# An antibody Fv against FMN reductase, swap by swap

Our starting design was an antibody Fv that sat with both its heavy chain (HC) and light chain (LC) against the FMN reductase of *Aliidongia dinghuensis*.

Target: MGLVPAAVTIITARHGALRNGLTATAVTSVSAEPPQLLICVNRQASAEPLIDGAGRFAVNILTPAHEDAARRFAQSKLSAEERFAGGWIDLPSGVPALADALAVFDCRVVQQSRLGTHSLFIGEVLEIATGAGEPLLYHAGRYRTLA

Starting design: VH: EVQLQESGPSLVKPSQTLSLTCSVTGDDVKYGIWSWIRKFPGNKLEYMGYIIGEEQTVYHPSLKSRISITRDTSKNQYYLQLNSVTTEDTATYYCARLPYIYWGQGTSVTVSS VL: DIVLTQSPATLSVTPGDSVSLSCRASQSIGDELHWYQQKSHESPRLLIKYASELLSGIPSRFSGSGSGTDFTLSINSVETEDFGMYFCQQTKGDYFTFGGGTKLEIK

Predicted structure:
Amino acid sequence: MGLVPAAVTIITARHGALRNGLTATAVTSVSAEPPQLLICVNRQASAEPLIDGAGRFAVNILTPAHEDAARRFAQSKLSAEERFAGGWIDLPSGVPALADALAVFDCRVVQQSRLGTHSLFIGEVLEIATGAGEPLLYHAGRYRTLA
Amino acid sequence: EVQLQESGPSLVKPSQTLSLTCSVTGDDVKYGIWSWIRKFPGNKLEYMGYIIGEEQTVYHPSLKSRISITRDTSKNQYYLQLNSVTTEDTATYYCARLPYIYWGQGTSVTVSS
Amino acid sequence: DIVLTQSPATLSVTPGDSVSLSCRASQSIGDELHWYQQKSHESPRLLIKYASELLSGIPSRFSGSGSGTDFTLSINSVETEDFGMYFCQQTKGDYFTFGGGTKLEIK
Repeated sequence: MGLVPAAVTIITARHGALRNGLTATAVTSVSAEPPQLLICVNRQASAEPLIDGAGRFAVNILTPAHEDAARRFAQSKLSAEERFAGGWIDLPSGVPALADALAVFDCRVVQQSRLGTHSLFIGEVLEIATGAGEPLLYHAGRYRTLA
Repeated sequence: EVQLQESGPSLVKPSQTLSLTCSVTGDDVKYGIWSWIRKFPGNKLEYMGYIIGEEQTVYHPSLKSRISITRDTSKNQYYLQLNSVTTEDTATYYCARLPYIYWGQGTSVTVSS
Repeated sequence: DIVLTQSPATLSVTPGDSVSLSCRASQSIGDELHWYQQKSHESPRLLIKYASELLSGIPSRFSGSGSGTDFTLSINSVETEDFGMYFCQQTKGDYFTFGGGTKLEIK
């Protein structure tokens, strides 16, 4: 679905001493009351077992200033330490959050399903933090900005 | 259904290495978080550590110098090695898959001369 | 390490009684406290996750409450199959720990 423009996010999680994340555009609002969203995560992604095990994740909405972070979290060969280079803080839960993100949704998993190569997680949004700027977009294989 | 089964020796001499195998059916050991937990005489549980993803491991600090958790995706198994055992390592050892629903039956290991 | 202290160590009751088991953490762990049951010769079974979320298939007589440092597992009208060991576990810290357990036994 590279033809559908989408906001670029980094989904982050922590389980015990391990933290990781992945770049994602498959984030969808599911409910307003209670506030819920859905994420779709490849089971091979390093973050998937952390989300599954912890039952918690954050969705970090990116700005154009975060394009390098989006690229790092899309590269399967980078270590978690290489991915989290600068700008990250810990939420009270210990889940990493991007300090200057456009928005951060701090979520608890309330439902999950496995669909072949992917896991679907429905998260109830516990907290929202907002920042300044405009969204980083992904369309037709390219990172883009609002003109 | 996911099933886990521990196997290995029931008796190990002090100073030797304890080696245990967890055989997994109904899921692929390549995915998920695969743990070892032990229960001492007196019913105290200790979370020993786990393996995740491409062989990242987390070990309890008290065991870090002696423990190794590895896996073999072709056999769908993961393993515990605990070096330099003493009688204080006598316990029932469990393998478990997170999130904590799936446990093996447990295997009793005695460390004795 | 985050230390979990369970009390009482042993609780003797008659079937039909209602009971509460305590777990206290050495520092705040939010709601990241989970309860397990272990009967003789069985593996532990997860009853409650995140302090209060009852797992599917666990009888509704079980409930959990608490946050921060003080947590309670409640069993309304104990049945004969409920006797055994109960453990709490925390997953807030870098290294997970269990409480010392409470033995629920017939009076």

Numbering runs sequentially along each chain, without an antibody scheme. HC Ile33, Tyr50 and Leu98 and LC Phe96 gathered around target His15. Nearby, HC Ile52 covered target Leu18, Pro49 and Leu50, while LC Asp31 and Glu53 paired with target Arg108. Every structure here was computed, and every binding outcome was predicted from those structures rather than measured.

## 1. LC Y50I

We begin with LC Tyr50, which hydrogen-bonded to the backbone of target Ala54. The binder bearing isoleucine there was predicted to stick about as well as the running best, our starting design, which stayed. Ile50 leaned on target Arg108, LC Glu53 lost its salt bridge, and HC Gln56 met target Leu18. The hydrogen bond seemed dispensable.

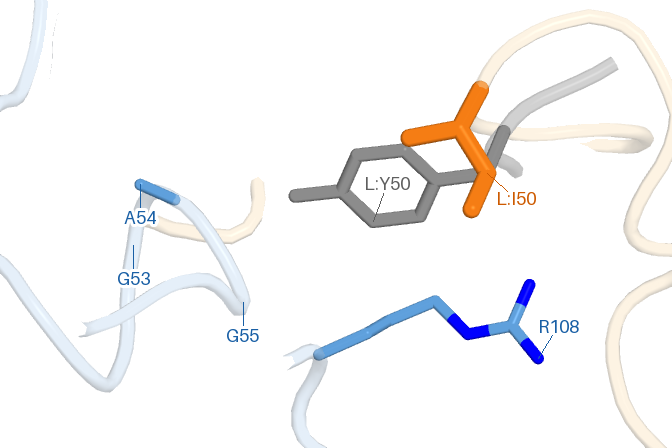
LC Y50I beside target Gly53, Ala54, Gly55 and Arg108, with the old side chain gray, the new orange and the target blue. Only one of the repeated predictions is pictured each time, with dashes for its possible hydrogen bonds; some don't hold up in repeat predictions, and the text doesn't count them.

## 2. HC I52F + HC P99I + LC K92S + LC F96Y

HC Ile52 covered its hydrophobic patch, and HC Pro99 grazed target Asp52. LC Lys92 bonded to target Pro92's backbone, and LC Phe96 touched target His15 and Gly16. With these swaps in, predicted affinity was far lower. No reliable pose emerged to tell us why.

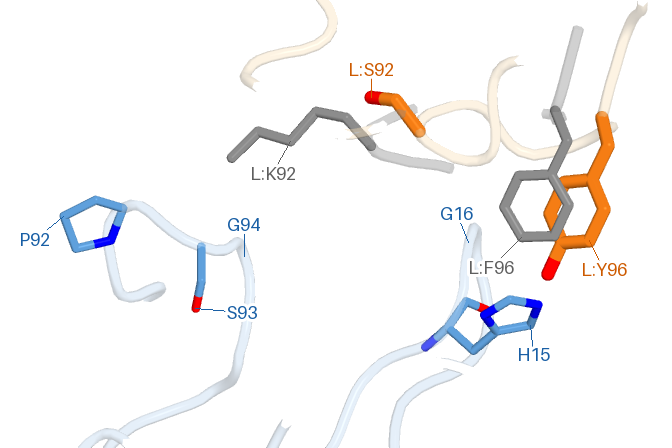
LC F96Y + LC K92S near target His15, Gly16, Pro92 and Ser93.

## 3. HC L98D

HC Leu98 rested against target His15. Putting aspartate there was predicted to make binding much tighter, and this became the running best. Asp98 hydrogen-bonded to His15, suggesting that the imidazole preferred a polar partner on this side. Elsewhere, HC Gln56 reached target Leu18, and LC Lys92's backbone bonded to target Arg14.

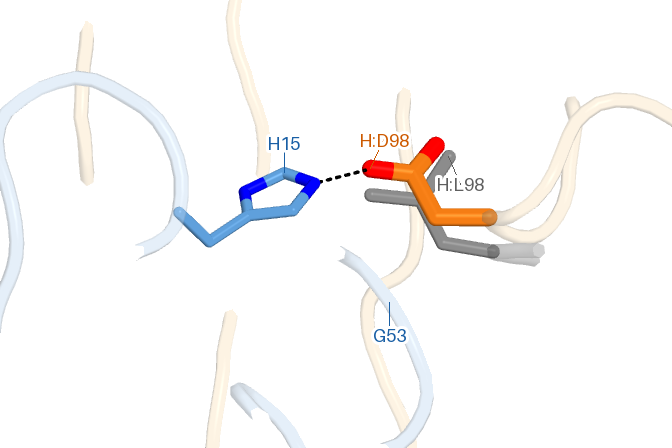
HC L98D beside target His15 and Gly53.

## 4. HC G32M + HC I52L + HC P99F + LC Y50M

HC Gly32 and Pro99 both brushed target Asp52, HC Ile52 covered its patch, and LC Tyr50 contacted target Ala54, Arg56 and Arg108. These swaps presumably made the binder inferior to the running best. Leu52 kept the patch, Met32 reached target Arg114, and Phe99 met target Asp52 and Gly53. But Met50 made little contact, and HC Arg97 lost its salt bridge to target Asp52. No single cause could be isolated.

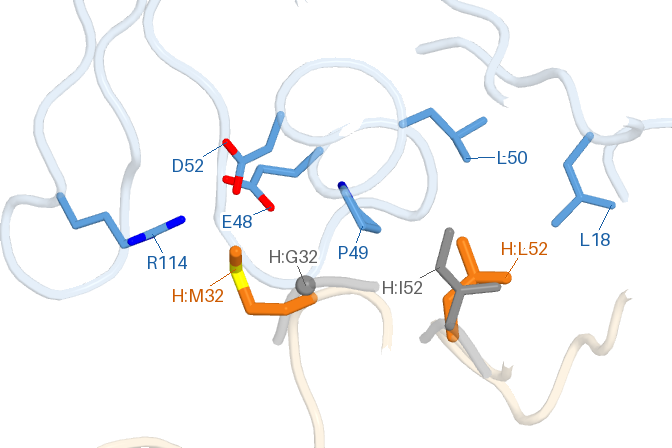
HC I52L + HC G32M near target Leu18, Pro49, Leu50, Asp52 and Arg114.

## 5. HC I33N

HC Ile33 lay against target His15 and Pro49. The asparagine variant was expected to bind about as well as the running best, and was not kept. Asn33 gave up His15 but hydrogen-bonded to Pro49's backbone, plausibly an even trade.

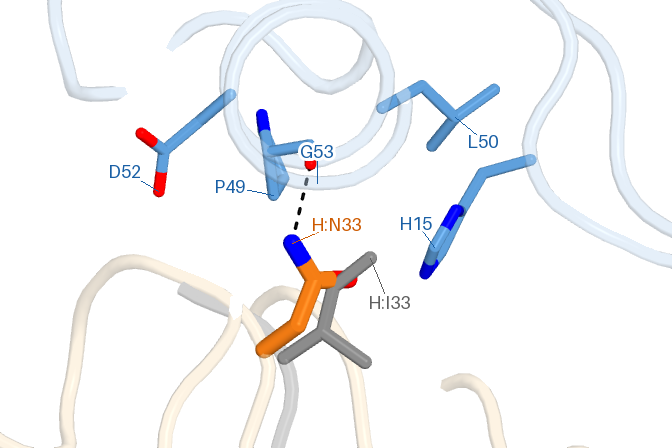
HC I33N near target His15, Pro49 and Leu50.

## 6. LC Y50H

LC Tyr50 still bonded to target Ala54 and touched Arg56 and Arg108. With histidine there, computed binding was on par with the running best, which stood. His50 only skimmed Ala54, again suggesting that the tyrosine contributed little.

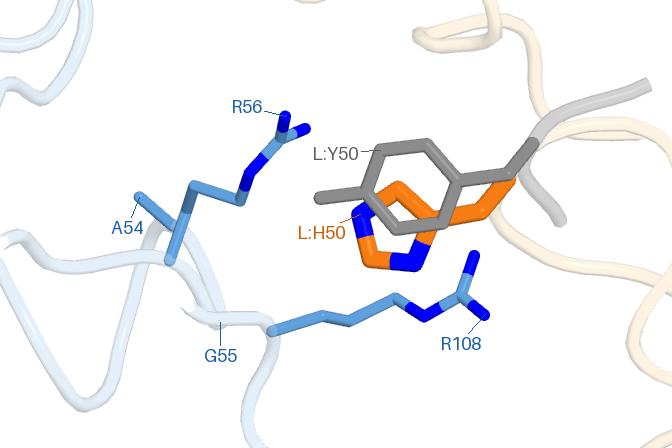
LC Y50H near target Ala54, Arg56 and Arg108.

## 7. HC D27V + HC Y31S + HC D98N + HC P99L

On the HC, Asp27 paired with target Arg114, Tyr31 touched target Arg43, Asp98 bonded to target His15, and Pro99 grazed target Asp52 and Gly53. The binder bearing these swaps was predicted to stick far worse than the running best. It had no dependable pose, so losing Asp98's charge was only one suspect.

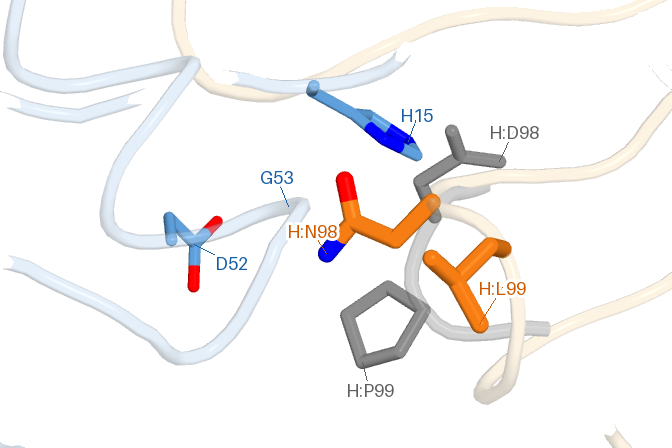
HC D98N + HC P99L near target His15, Asp52 and Gly53.

## 8. HC D27Q + HC Y31W + HC P99V + LC D94T

Three of those HC positions changed again, along with LC Asp94, which lay against target Ala17 and bonded backbone to backbone. Once the swaps were in, predicted affinity was far lower. The pose was too uncertain to interpret, but keeping HC Asp98 was evidently not enough.

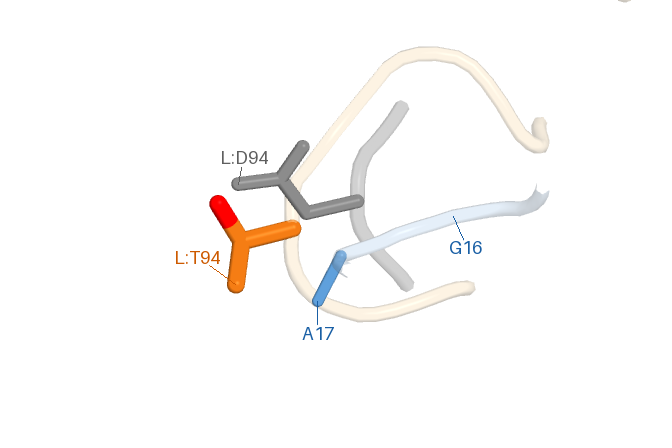
LC D94T beside target Gly16 and Ala17.

## 9. HC Y50W

HC Tyr50 touched target His15 and Leu18 and bonded to His15's backbone. Tryptophan was predicted to make binding little different, and was not kept. Trp50 lay against target His15 and Gly16, its broader ring perhaps offsetting the lost bond.

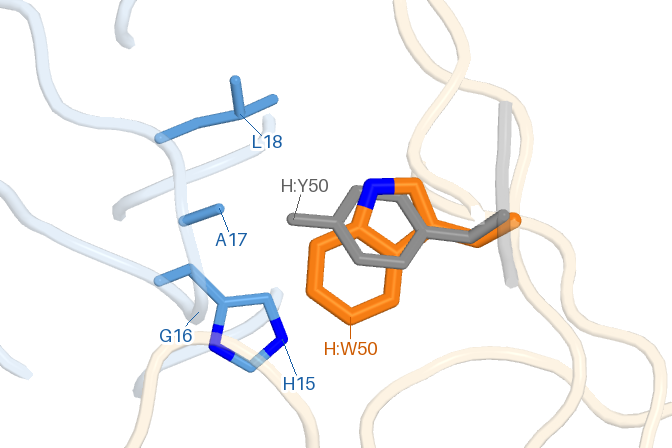
HC Y50W beside target His15, Gly16, Ala17 and Leu18.

## 10. HC G53Y + HC D98S + LC T91D + LC D94E

HC Gly53 had no steady partner, HC Asp98 bonded to target His15, LC Thr91 brushed target Arg14, and LC Asp94 held target Ala17. The swaps made the modelled binder inferior to the running best. Tyr53 reached target Gln44 and Asp91 touched target His15, but Ser98 and Glu94 lacked their predecessors' hydrogen bonds, losses that may have outweighed the new packing.

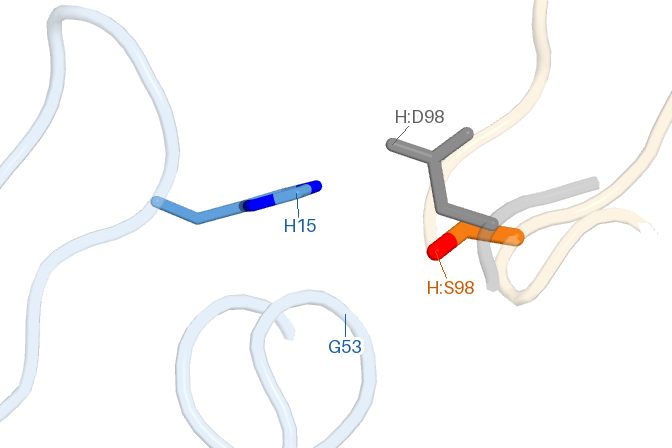
HC D98S beside target His15 and Gly53.

## 11. HC G32H

HC Gly32 scarcely reached target Pro49 and Asp52. The histidine variant was predicted to bind more tightly, and became the running best. His32 hydrogen-bonded to target Asp52, while HC Arg97 lost its salt bridge there. Histidine probably gave that carboxylate a replacement partner, which methionine in design 4 could not.

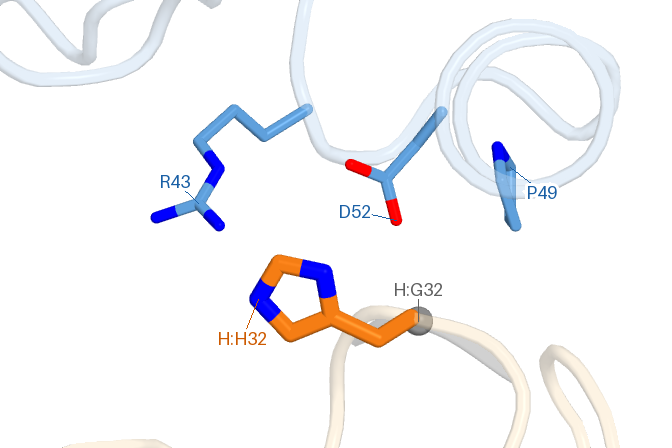
HC G32H near target Arg43, Pro49 and Asp52.

## 12. LC S52D

LC Ser52 had no lasting target contact. With aspartate there, computed binding was on par with the running best, which stayed. The new side chain formed a salt bridge with target Arg108, perhaps redundant because that arginine already had acidic partners.

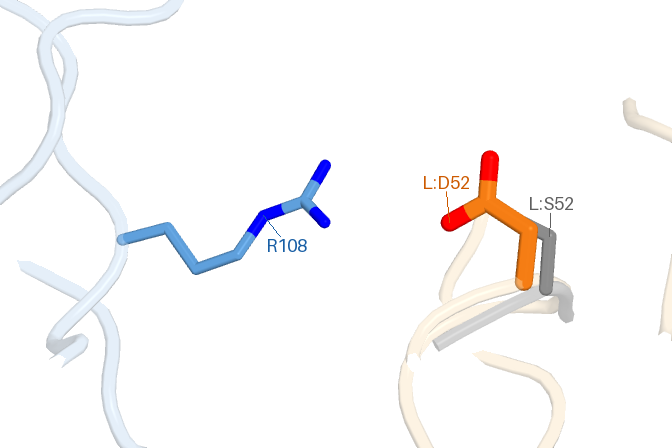
LC S52D beside target Arg108.

## 13. LC E53D

Next door, LC Glu53 lay along target Arg108 and paired with its charge. The binder bearing aspartate was predicted to stick about as well as the running best, and was not kept. The salt bridge survived, so the extra length apparently mattered little.

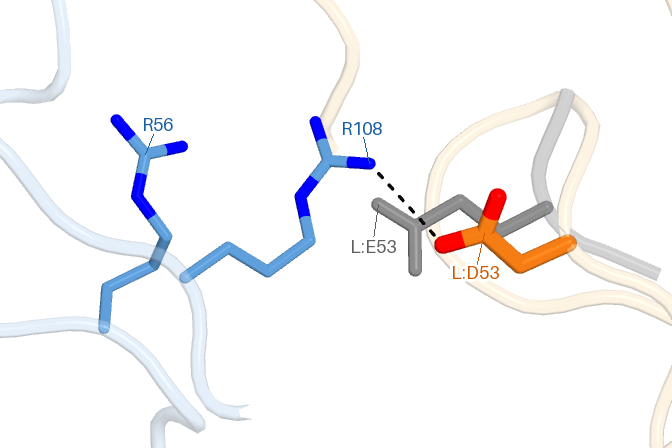
LC E53D near target Arg56 and Arg108.

## 14. HC Y31R + HC Y50H + HC P99Y + LC F96L

HC Tyr31 touched target Arg43, HC Tyr50 and LC Phe96 flanked target His15, and HC Pro99 skimmed target Asp52 and Gly53. With these swaps in, predicted affinity was far lower. No trustworthy pose remained, so repulsion between arginines and poorer packing around His15 were only guesses.

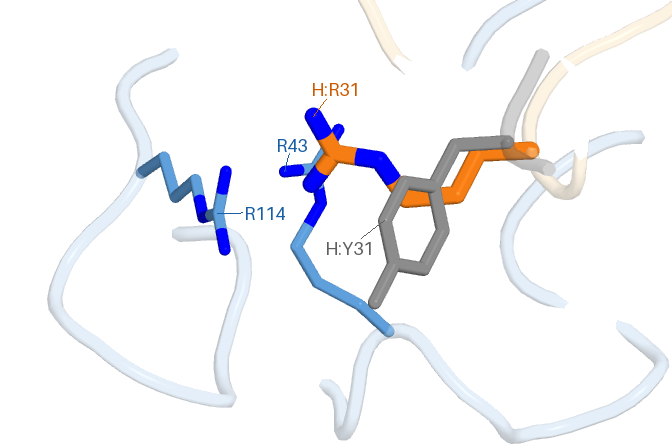
HC Y31R, laid onto the earlier design's pose, near target Arg43 and Arg114.

## 15. HC I52V + HC E55D + LC G30S + LC K92F

HC Ile52 covered its patch, and LC Lys92 bonded to target Arg14 and Pro92. HC Glu55 and LC Gly30 had no steady target contacts. Adding these swaps was predicted to tighten binding, and all four entered the running best. Phe92 kept the backbone bond to Arg14 and settled against target Ser93, while Val52 retained only target Pro49. LC Glu32 and Glu53 lost salt bridges. The aromatic packing may have helped, but no swap was tested alone.

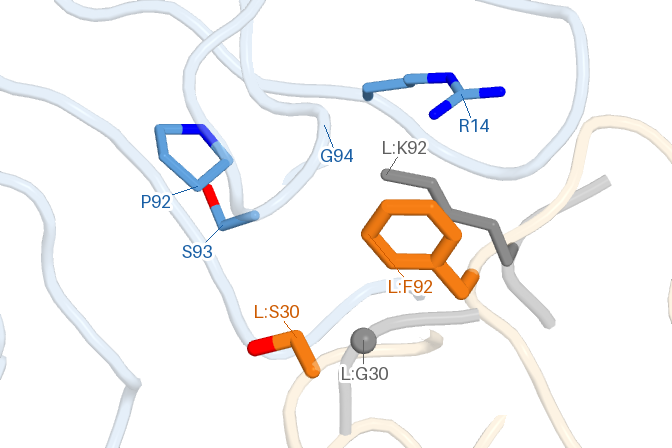
LC K92F + LC G30S near target Arg14, Pro92, Ser93 and Gly94.

## 16. HC V52I + HC D98G + LC S30G + LC D94E

HC Val52 touched target Pro49, HC Asp98 held target His15, and LC Ser30 had no steady partner. LC Asp94 now paired with target Arg14 besides holding Ala17. This variant was predicted to bind far less tightly than the running best. Ile52 regained the whole patch and the earlier LC salt bridges returned, but Gly98 lost His15 and Glu94 lost Arg14. Design 3 makes position 98 the likelier cause.

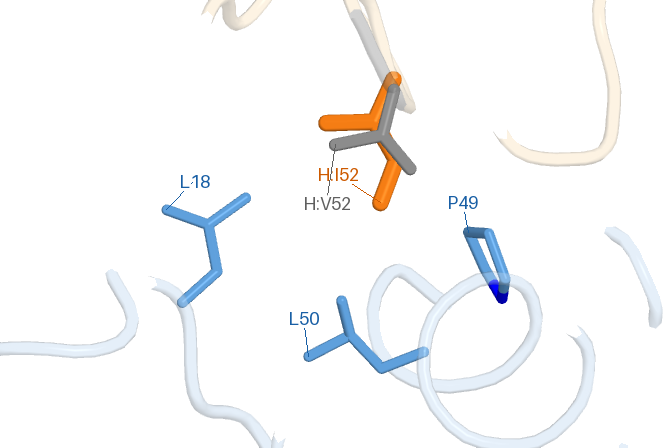
HC V52I beside target Leu18, Pro49 and Leu50.

## What this target wants

The overall best was design 15, carrying HC G32H + HC I52V + HC E55D + HC L98D + LC G30S + LC K92F. Its interface was confidently modelled, and its predicted binding was far better than the start's.

Final design: VH: EVQLQESGPSLVKPSQTLSLTCSVTGDDVKYHIWSWIRKFPGNKLEYMGYIVGEDQTVYHPSLKSRISITRDTSKNQYYLQLNSVTTEDTATYYCARDPYIYWGQGTSVTVSS VL: DIVLTQSPATLSVTPGDSVSLSCRASQSISDELHWYQQKSHESPRLLIKYASELLSGIPSRFSGSGSGTDFTLSINSVETEDFGMYFCQQTFGDYFTFGGGTKLEIK

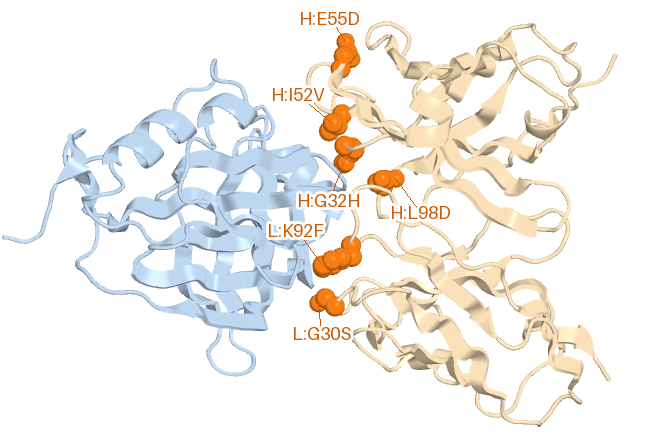
The final complex, with the target pale blue, the binder pale orange and side chains that differ from the start as orange spheres.

So what should you take away? The predictions favor polar partners at two sites: above all aspartate at HC 98 for target His15, then histidine at HC 32 for target Asp52. Around them, the best design kept aromatics at HC 50 and LC 96 against His15, aliphatic side chains at HC 33 and 52 against target Pro49, and LC Asp94 against target Arg14 and Ala17. Phenylalanine at LC 92 was favored only as part of a group.

LC 50 was tolerant, HC 33 accepted asparagine, and another acid near target Arg108 brought no clear gain. The predictions argue against giving up HC Asp98. Be wary of replacing HC Pro99 too: every design that did so fared worse, perhaps because proline shapes that loop, although it never changed alone.